# Shaping a minibinder for a Vampirovibrio DUF952 protein

The target is a DUF952 domain-containing protein from Vampirovibrio.

Target sequence: MSHSETIYILCAPETFRQANLQGQFTTDSLATEGFIHASPGHQLNRVANAYFPEQSELLLLSVAVEALQAELRWEPSTHGELYPHLYGPLNLEAIVQTDLFRRQAHGGFEIRIP

Starting binder sequence: MTREEKILKILRQLMRYLKEKMREKIKKEKEKDKEMTKEEKIKFSEKEAEKFLDKALKDGKINGEEYSIIRSMAIEIIKKRGGDFY

Predicted starting complex, target first:
């Protein structure tokens, strides 16, 4: 219980606001790709800067794997590194912390694991 | 299965196909000591998407309208991702 695996999800703050209104977290990728994109901590800066170029703010969701209701699969990226994919909606009680990050003046995000 | 559900199912299959094809392509280019640009990755993915959809159309899995819709959705995702998939 005191030691658990954490995975991370980056999203627009609006996505999280909608999740709270609806009672579960979903993404466009759940519909179009079949899963919610998540990330291990060491890939967060790459993901933020590669896949969120138009966002001025990102919310970091820290997710407790043991609390997940949907199926988690670790699958390789186009570069071969394993990323966690959640095959279903994210139940809100699995989100154990949120942190807001703003794009820095020189154009990048600096995401720090809590 | 509704038409929208069918479209999304095939789109999901296409996105998985594109990831597999890009992974193979990146590996092959790396063996040539070559790194693909974002533009090259997008162009490759768009071409592979058309190959997949051409086959789905030929096999009768989709019609022309469905082809156009799925292609448009895939191109949007490909461009947003710069041809990489994680």
């Amino acid at each position: 219980m005191s030691h658990s695996e954490t995975i991370y999800i980056l999203c627009a703050p609006e996505t999280f606001r909608q999740a709270n209104l609806q009672g579960q977290f979903t993404t466009d990728s759940l519909a179009t790709e079949g899963f919610i994109h998540a990330s291990p901590g060491h890939q967060l800066n790459r993901v933020a800067n590669a896949y969120f170029p138009e966002q001025s703010e990102l919310l970091l969701l820290s997710v407790a794997v043991e609390a997940l209701q949907a199926e988690l699969r670790w699958e390789p990226s186009t570069h071969g590194e394993l990323y966690p994919h959640l095959y279903g909606p994210l139940n809100l009680e699995a989100i154990v912390q949120t942190d807001l990050f703003r794009r820095q003046a020189h154009g990048g995000f600096e995401i720090r694991i809590p | 299965m509704t038409r929208e559900e069918k479209i999304l199912k095939i789109l999901r299959q296409l996105m998985r196909y594109l990831k597999e094809k890009m992974r193979e392509k990146i590996k092959k280019e790396k063996e040539k000591d070559k790194e693909m640009t974002k533009e090259e990755k997008i162009k490759f993915s768009e071409k592979e998407a058309e190959k997949f959809l051409d086959k789905a159309l030929k096999d009768g899995k989709i019609n022309g309208e469905e082809y156009s819709i799925i292609r448009s959705m895939a191109i949007e995702i490909i461009k947003k991702r710069g041809g990489d998939f994680y």

All structures and binding outcomes here are computational predictions, and none has been measured.

## The third helix and the C-terminal tail

Binder Arg81, on the third helix, forms a salt bridge with target Glu33, hydrogen-bonds to His37 and rests against Tyr51. Binder Asp84, in the tail, touches target Tyr51 and hydrogen-bonds to Thr78 and His79. Is a variant with Arg81 to Phe and Asp84 to Phe a weaker or stronger partner?

Much weaker, the prediction suggests, and the starting sequence remains the working design. The variant cannot be placed reliably on the target. Phenyl rings cannot replace those polar bonds, a plausible cause, though the two substitutions cannot be judged separately.

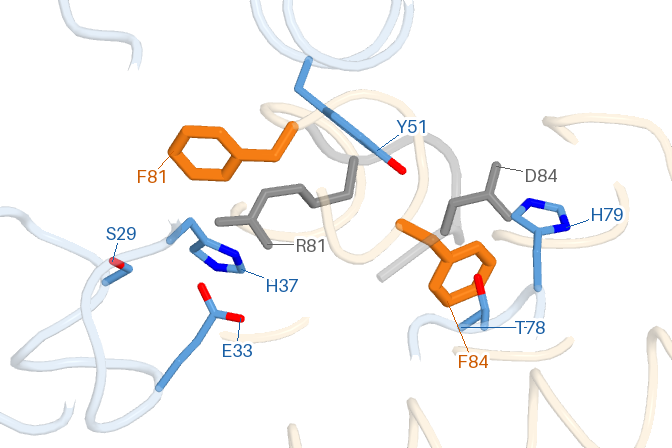
Arg81 to Phe and Asp84 to Phe, overlaid on the earlier pose, with old side chains gray, new ones orange and target residues, including Glu33, His37 and Tyr51, blue. These views use one predicted model apiece and draw its polar contacts as dashes; the description keeps to bonds found in a majority of the models.

The binder's last residue, Tyr86, nestles among target His37, Val47, Tyr51 and Tyr83, while its backbone hydrogen-bonds to target His37 and His85. Does binding go up, down or stay flat with Tyr86 to Asp plus Asp84 to Thr?

Predicted binding goes far down, and no dependable bound arrangement emerges. A short, charged aspartate probably suits this largely aromatic pocket poorly, although the threonine may also contribute.

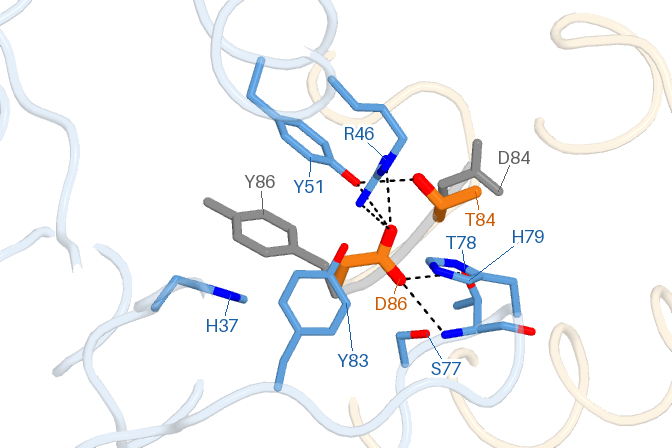
Tyr86 to Asp and Asp84 to Thr near target His37, Tyr51, Thr78 and Tyr83.

## The first helix and the aromatic pocket

Does Ile26 to Leu, at a first-helix position touching target Thr78 and His79, make the association less stable?

No, modelled stability is about the same, and the working design keeps isoleucine. Leucine reaches only Thr78, so the contact with His79 seems to matter little.

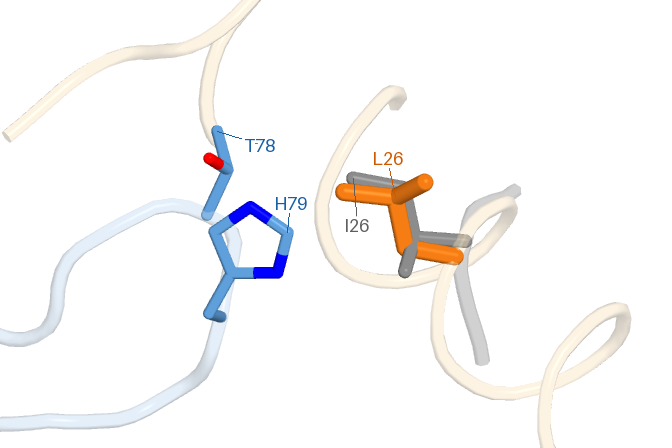
Ile26 to Leu beside target Thr78 and His79.

On the same helix, Met15 lies against target Glu33. Binder Arg16 forms a salt bridge with target Glu75 and a hydrogen bond with Tyr87, close to the like charge of Arg73. Were the binder to carry Met15 to Ala and Arg16 to Leu, how would it fare?

It is expected to fare far worse than the working design. Neither new residue holds a steady contact, though binder Lys19 now touches target Ser77. Stripping contacts from two neighboring positions probably loosens this helix, but the share of each is unclear.

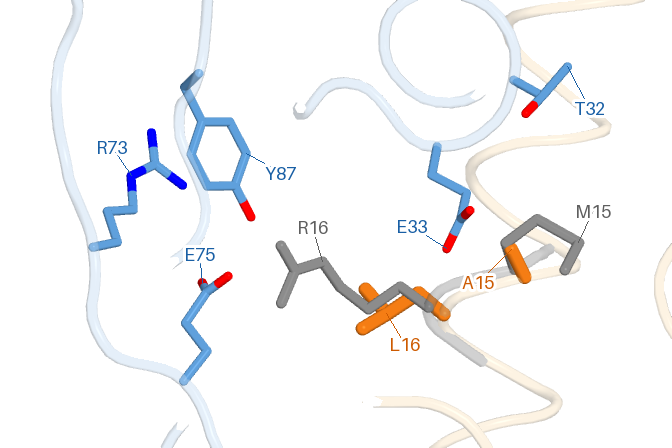
Met15 to Ala and Arg16 to Leu with target Glu33, Arg73, Glu75 and Tyr87.

Is a variant with only Tyr86 to Met, replacing the ring in the target's aromatic pocket, a stronger binder than the working design?

No, it is predicted to be weaker. Methionine touches the same pocket residues, but the backbone hydrogen bond to target His37 disappears. Elsewhere, binder Leu8 loses target Ala31, and binder Asp84 gains a backbone bond to target Tyr51. A flexible chain likely fills the pocket less well than a flat ring.

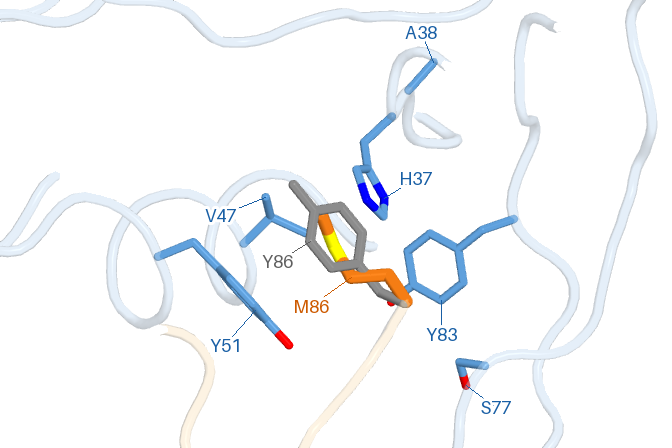
Tyr86 to Met among target His37, Val47, Tyr51 and Tyr83.

On the binder's first helix, Leu8 touches target Ala31 and Met22 touches target Thr78. Put plainly, do Leu8 to Tyr and Met22 to Gln help or harm?

They help predicted binding, and both enter the working design. Tyr8 spans target Ala31 and Thr32, Gln22 still meets Thr78, and binder Arg12 gains packing against Ala31 and Thr32. Broader coverage of that patch may explain the gain, though neither substitution is tested alone.

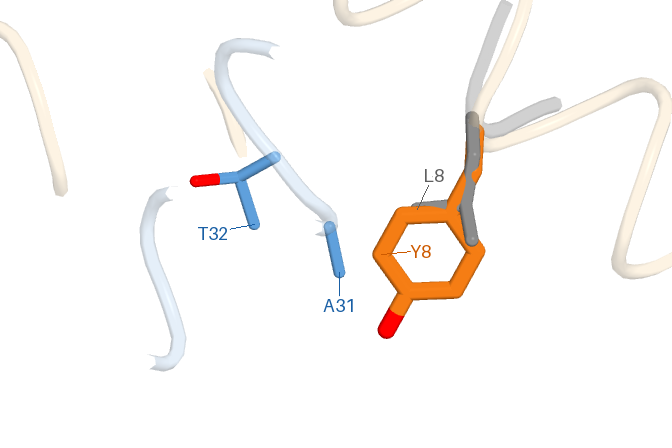
Leu8 to Tyr beside target Ala31 and Thr32.

## The tail and the helices behind it

Binder Leu11, on the first helix, rests on target Thr32. In the tail, Phe85 lies against target Thr78 and grips it through backbone hydrogen bonds. Do Leu11 to Asp and Phe85 to Tyr make a weaker or stronger partner?

A far weaker one, by computation, with no trustworthy placement on the target. One possible cause is the charge at position 11: aspartate is costly to bury and favors helices less than leucine. This pair alone cannot establish that.

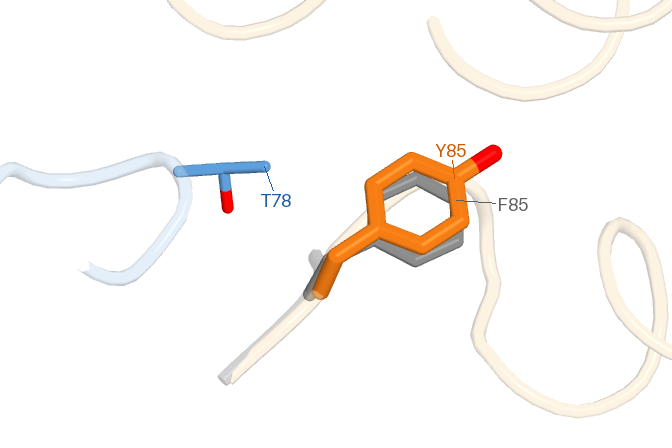
Phe85 to Tyr beside target Thr78.

Binder Lys41, on the second helix, only grazes target His79, while Tyr86 fills the aromatic pocket. Is binding up, down or flat after Lys41 to Leu and Tyr86 to Lys?

Sharply down, in the prediction. Leu41 makes no lasting contact. Lys86 reaches the pocket walls but loses the backbone bond to target His37, and the tail gives up some contacts with target Thr78 while others form. Placing a charge in the pocket is the likely penalty, though Leu41 may share the blame.

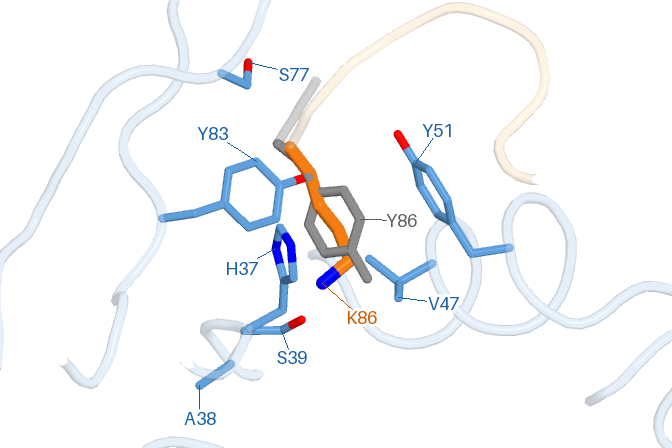
Tyr86 to Lys among target His37, Val47, Tyr51 and Tyr83.

Does Ile75 to Val, at a third-helix position with no steady target contact, destabilize the association?

No, computed stability is about the same, and isoleucine stays. Valine does not engage the target either, and the binder apparently tolerates the smaller side chain.

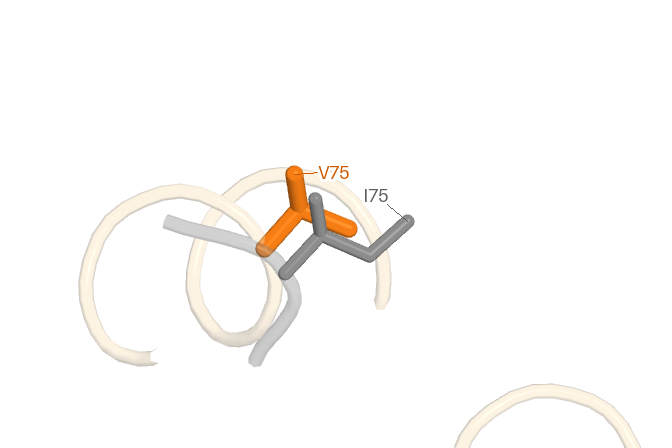
Ile75 to Val, with no target residue near enough to be drawn.

Binder Leu57, on the second helix, has no consistent target contact, whereas Phe85 holds target Thr78. How would a binder carrying Leu57 to Lys and Phe85 to Tyr fare?

Better than the working design, the model indicates, and both substitutions are carried forward. Lys57 stays off the target, and Tyr85 keeps the same contacts as phenylalanine. Binder Asp84 gains a backbone bond to target Tyr51, while binder Ile26 loses target Thr78. These shifts do not clearly explain the gain, but the result points to Leu11 to Asp as the trouble in the earlier pairing with Tyr85.

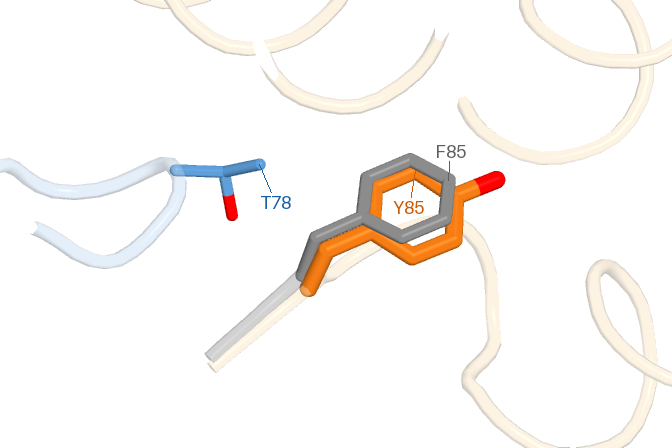
Phe85 to Tyr next to target Thr78.

## Around the target's Thr78 loop

Does Arg23 to Met, where the first helix leans on target Pro76 and Thr78, give a stronger binder than the working design?

Yes, it is predicted to be stronger, and Met23 is kept. Methionine covers target Ser77 as well as Pro76 and Thr78. Binder Ile26 trades target His79 for Thr78, and binder Asp84 now bonds to target Tyr51 through its side chain while losing its bond to Thr78. Arginine had no salt bridge here, so an uncharged chain probably serves this packing role better.

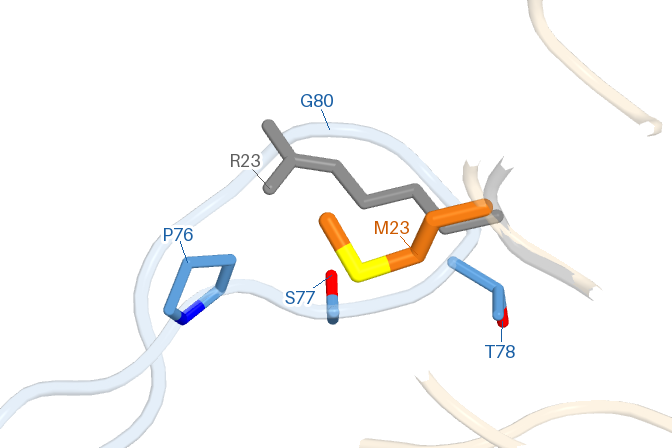
Arg23 to Met against target Pro76, Ser77 and Thr78.

Binder Arg71, on the third helix, has no steady hold on the target, and Tyr85 sits on target Thr78. Do Arg71 to Phe and Tyr85 to Phe help or harm?

Neither, really: predicted binding is about level, and the working design is unchanged. Phe71 finds no contact, Phe85 preserves the backbone bonds, and binder Met23 slips off target Ser77. The hydroxyl at position 85 appears dispensable.

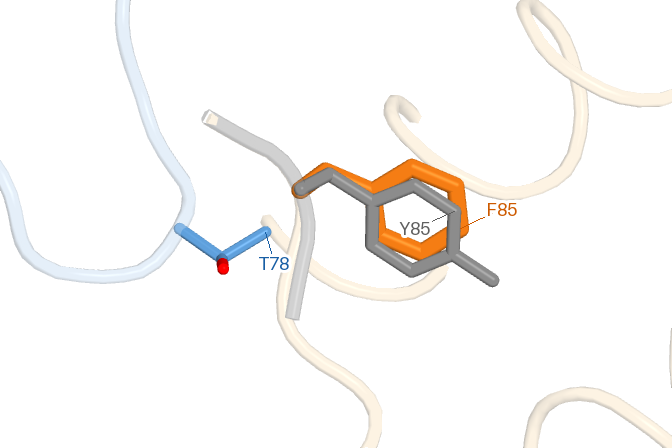
Tyr85 to Phe beside target Thr78.

Is the binder a weaker or stronger partner with Tyr85 to Arg and Tyr86 to Glu, which replace the rings on target Thr78 and in the pocket?

Much weaker, as modelled. Arg85 forms a salt bridge with target Glu33, but binder Arg81 loses its own, and Met15 loses its packing there. Glu86 pairs with target Arg46 and hydrogen-bonds to Tyr51, yet leaves His37 and Val47. The new salt bridges seem unable to repay the contacts they displace.

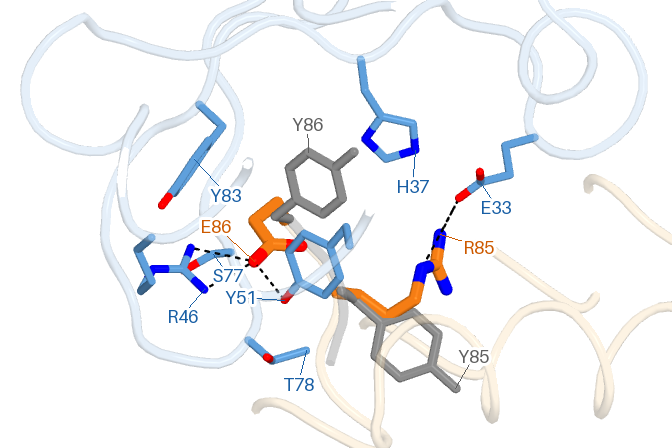
Tyr85 to Arg and Tyr86 to Glu with target Glu33, Arg46, Tyr51 and Thr78.

Binder Ile77, on the third helix, touches target Thr32, and the Tyr85 ring lies on target Thr78. Do Ile77 to Val and Tyr85 to Met send binding up, down or leave it flat?

Computed binding goes a long way down. Val77 merely brushes target Thr32 and Glu33, Met85 retains the Thr78 contacts, and binder Met23 loses target Ser77. Looser packing at 77, the missing ring at 85, or both could be responsible.

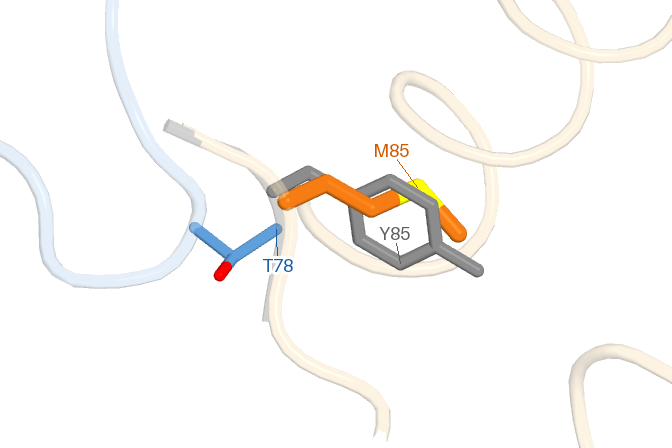
Tyr85 to Met beside target Thr78.

## Charged helix positions and the pocket

Binder Arg12, on the first helix, stretches along target Ala31 through Gly34 and hydrogen-bonds to the Ala31 backbone. Does Arg12 to Glu make the association less stable?

Yes, it is expected to be far less stable. Glu12 touches only target Glu33 and Gly34, and binder Asp84 shifts from target Tyr51 to Thr78. Glutamate cannot donate arginine's hydrogen bond and brings negative charge near Glu33, both likely costs.

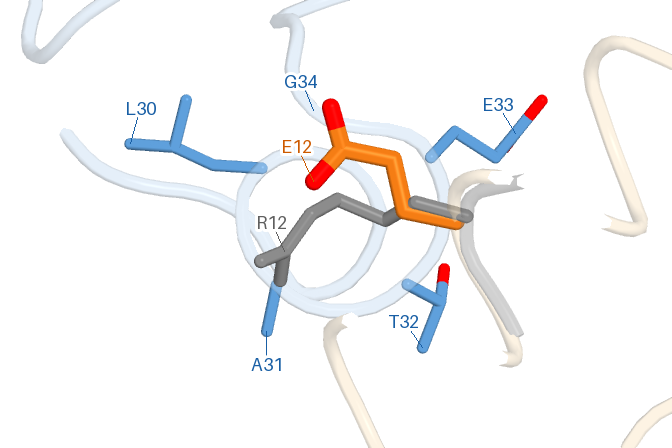
Arg12 to Glu along target Ala31, Thr32, Glu33 and Gly34.

Binder Lys80, on the third helix, skims target Ala50 and Tyr51, beside the pocket holding Tyr86. With Lys80 to Arg and Tyr86 to Leu, how would the binder fare?

Worse than the working design, according to the prediction. Arg80 only skims target Tyr51. Leu86 keeps target Tyr51, Tyr83 and the backbone bond to His85, but loses His37 and Val47. Incomplete filling of the pocket is the likelier cause, although it is not isolated here.

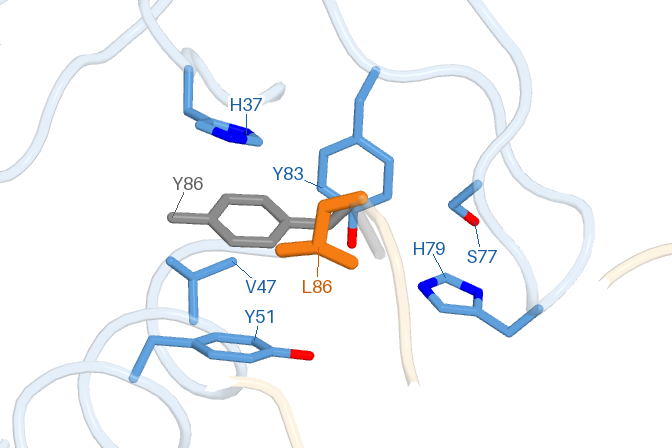
Tyr86 to Leu among target His37, Val47, Tyr51 and Tyr83.

Does Arg16 to Lys, replacing the first-helix residue bonded to target Glu75 and Tyr87, yield a stronger binder?

No, predicted binding is roughly equivalent, and arginine stays. Lysine makes no steady contact, so those bonds seem to add little overall, perhaps because repulsion from target Arg73 offsets them. The earlier drop with Ala15 and Leu16 may therefore reflect losing Met15 or the positive charge at 16.

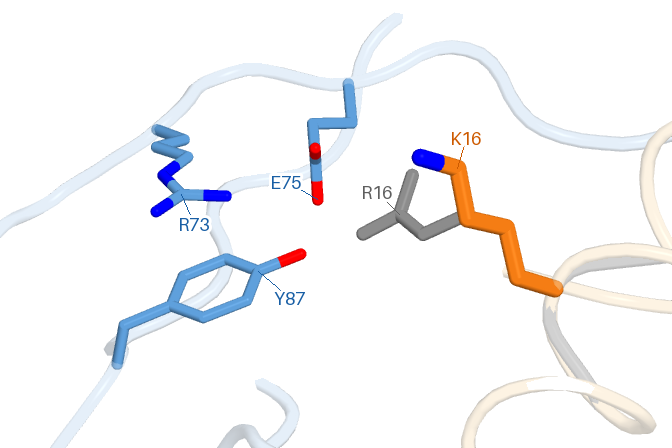
Arg16 to Lys near target Arg73, Glu75 and Tyr87.

## The whole interface

The best design carries Leu8 to Tyr, Met22 to Gln, Arg23 to Met, Leu57 to Lys and Phe85 to Tyr. It is predicted to bind far better than the start, with a confidently modelled interface.

Final sequence: MTREEKIYKILRQLMRYLKEKQMEKIKKEKEKDKEMTKEEKIKFSEKEAEKFLDKAKKDGKINGEEYSIIRSMAIEIIKKRGGDYY

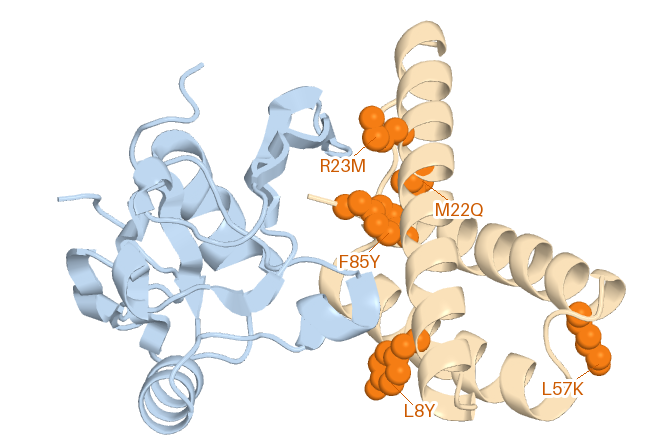
The final complex, with the target pale blue, the binder pale orange and side chains that differ from the start as orange spheres.

The predictions favor a binder that covers three areas. At target Ala31 to Gly34, they favor arginine at binder position 12, surrounded by substantial packing side chains: Tyr8, Leu11, Met15 and Ile77, each tested only in a pair. At target Pro76 to Thr78, they favor uncharged methionine at binder position 23 and backbone hydrogen bonds from position 85, where tyrosine or phenylalanine serves. In the target's aromatic pocket, they favor Tyr86 over every replacement tried, with polar Arg81 and Asp84 nearby on the binder.

Conservative substitutions at binder positions 16, 26 and 75 make little predicted difference. The predictions argue against acidic residues at 11 or 12, phenylalanines at both 81 and 84, and any charged or aliphatic replacement for the ring at 86, even one that brings a new salt bridge.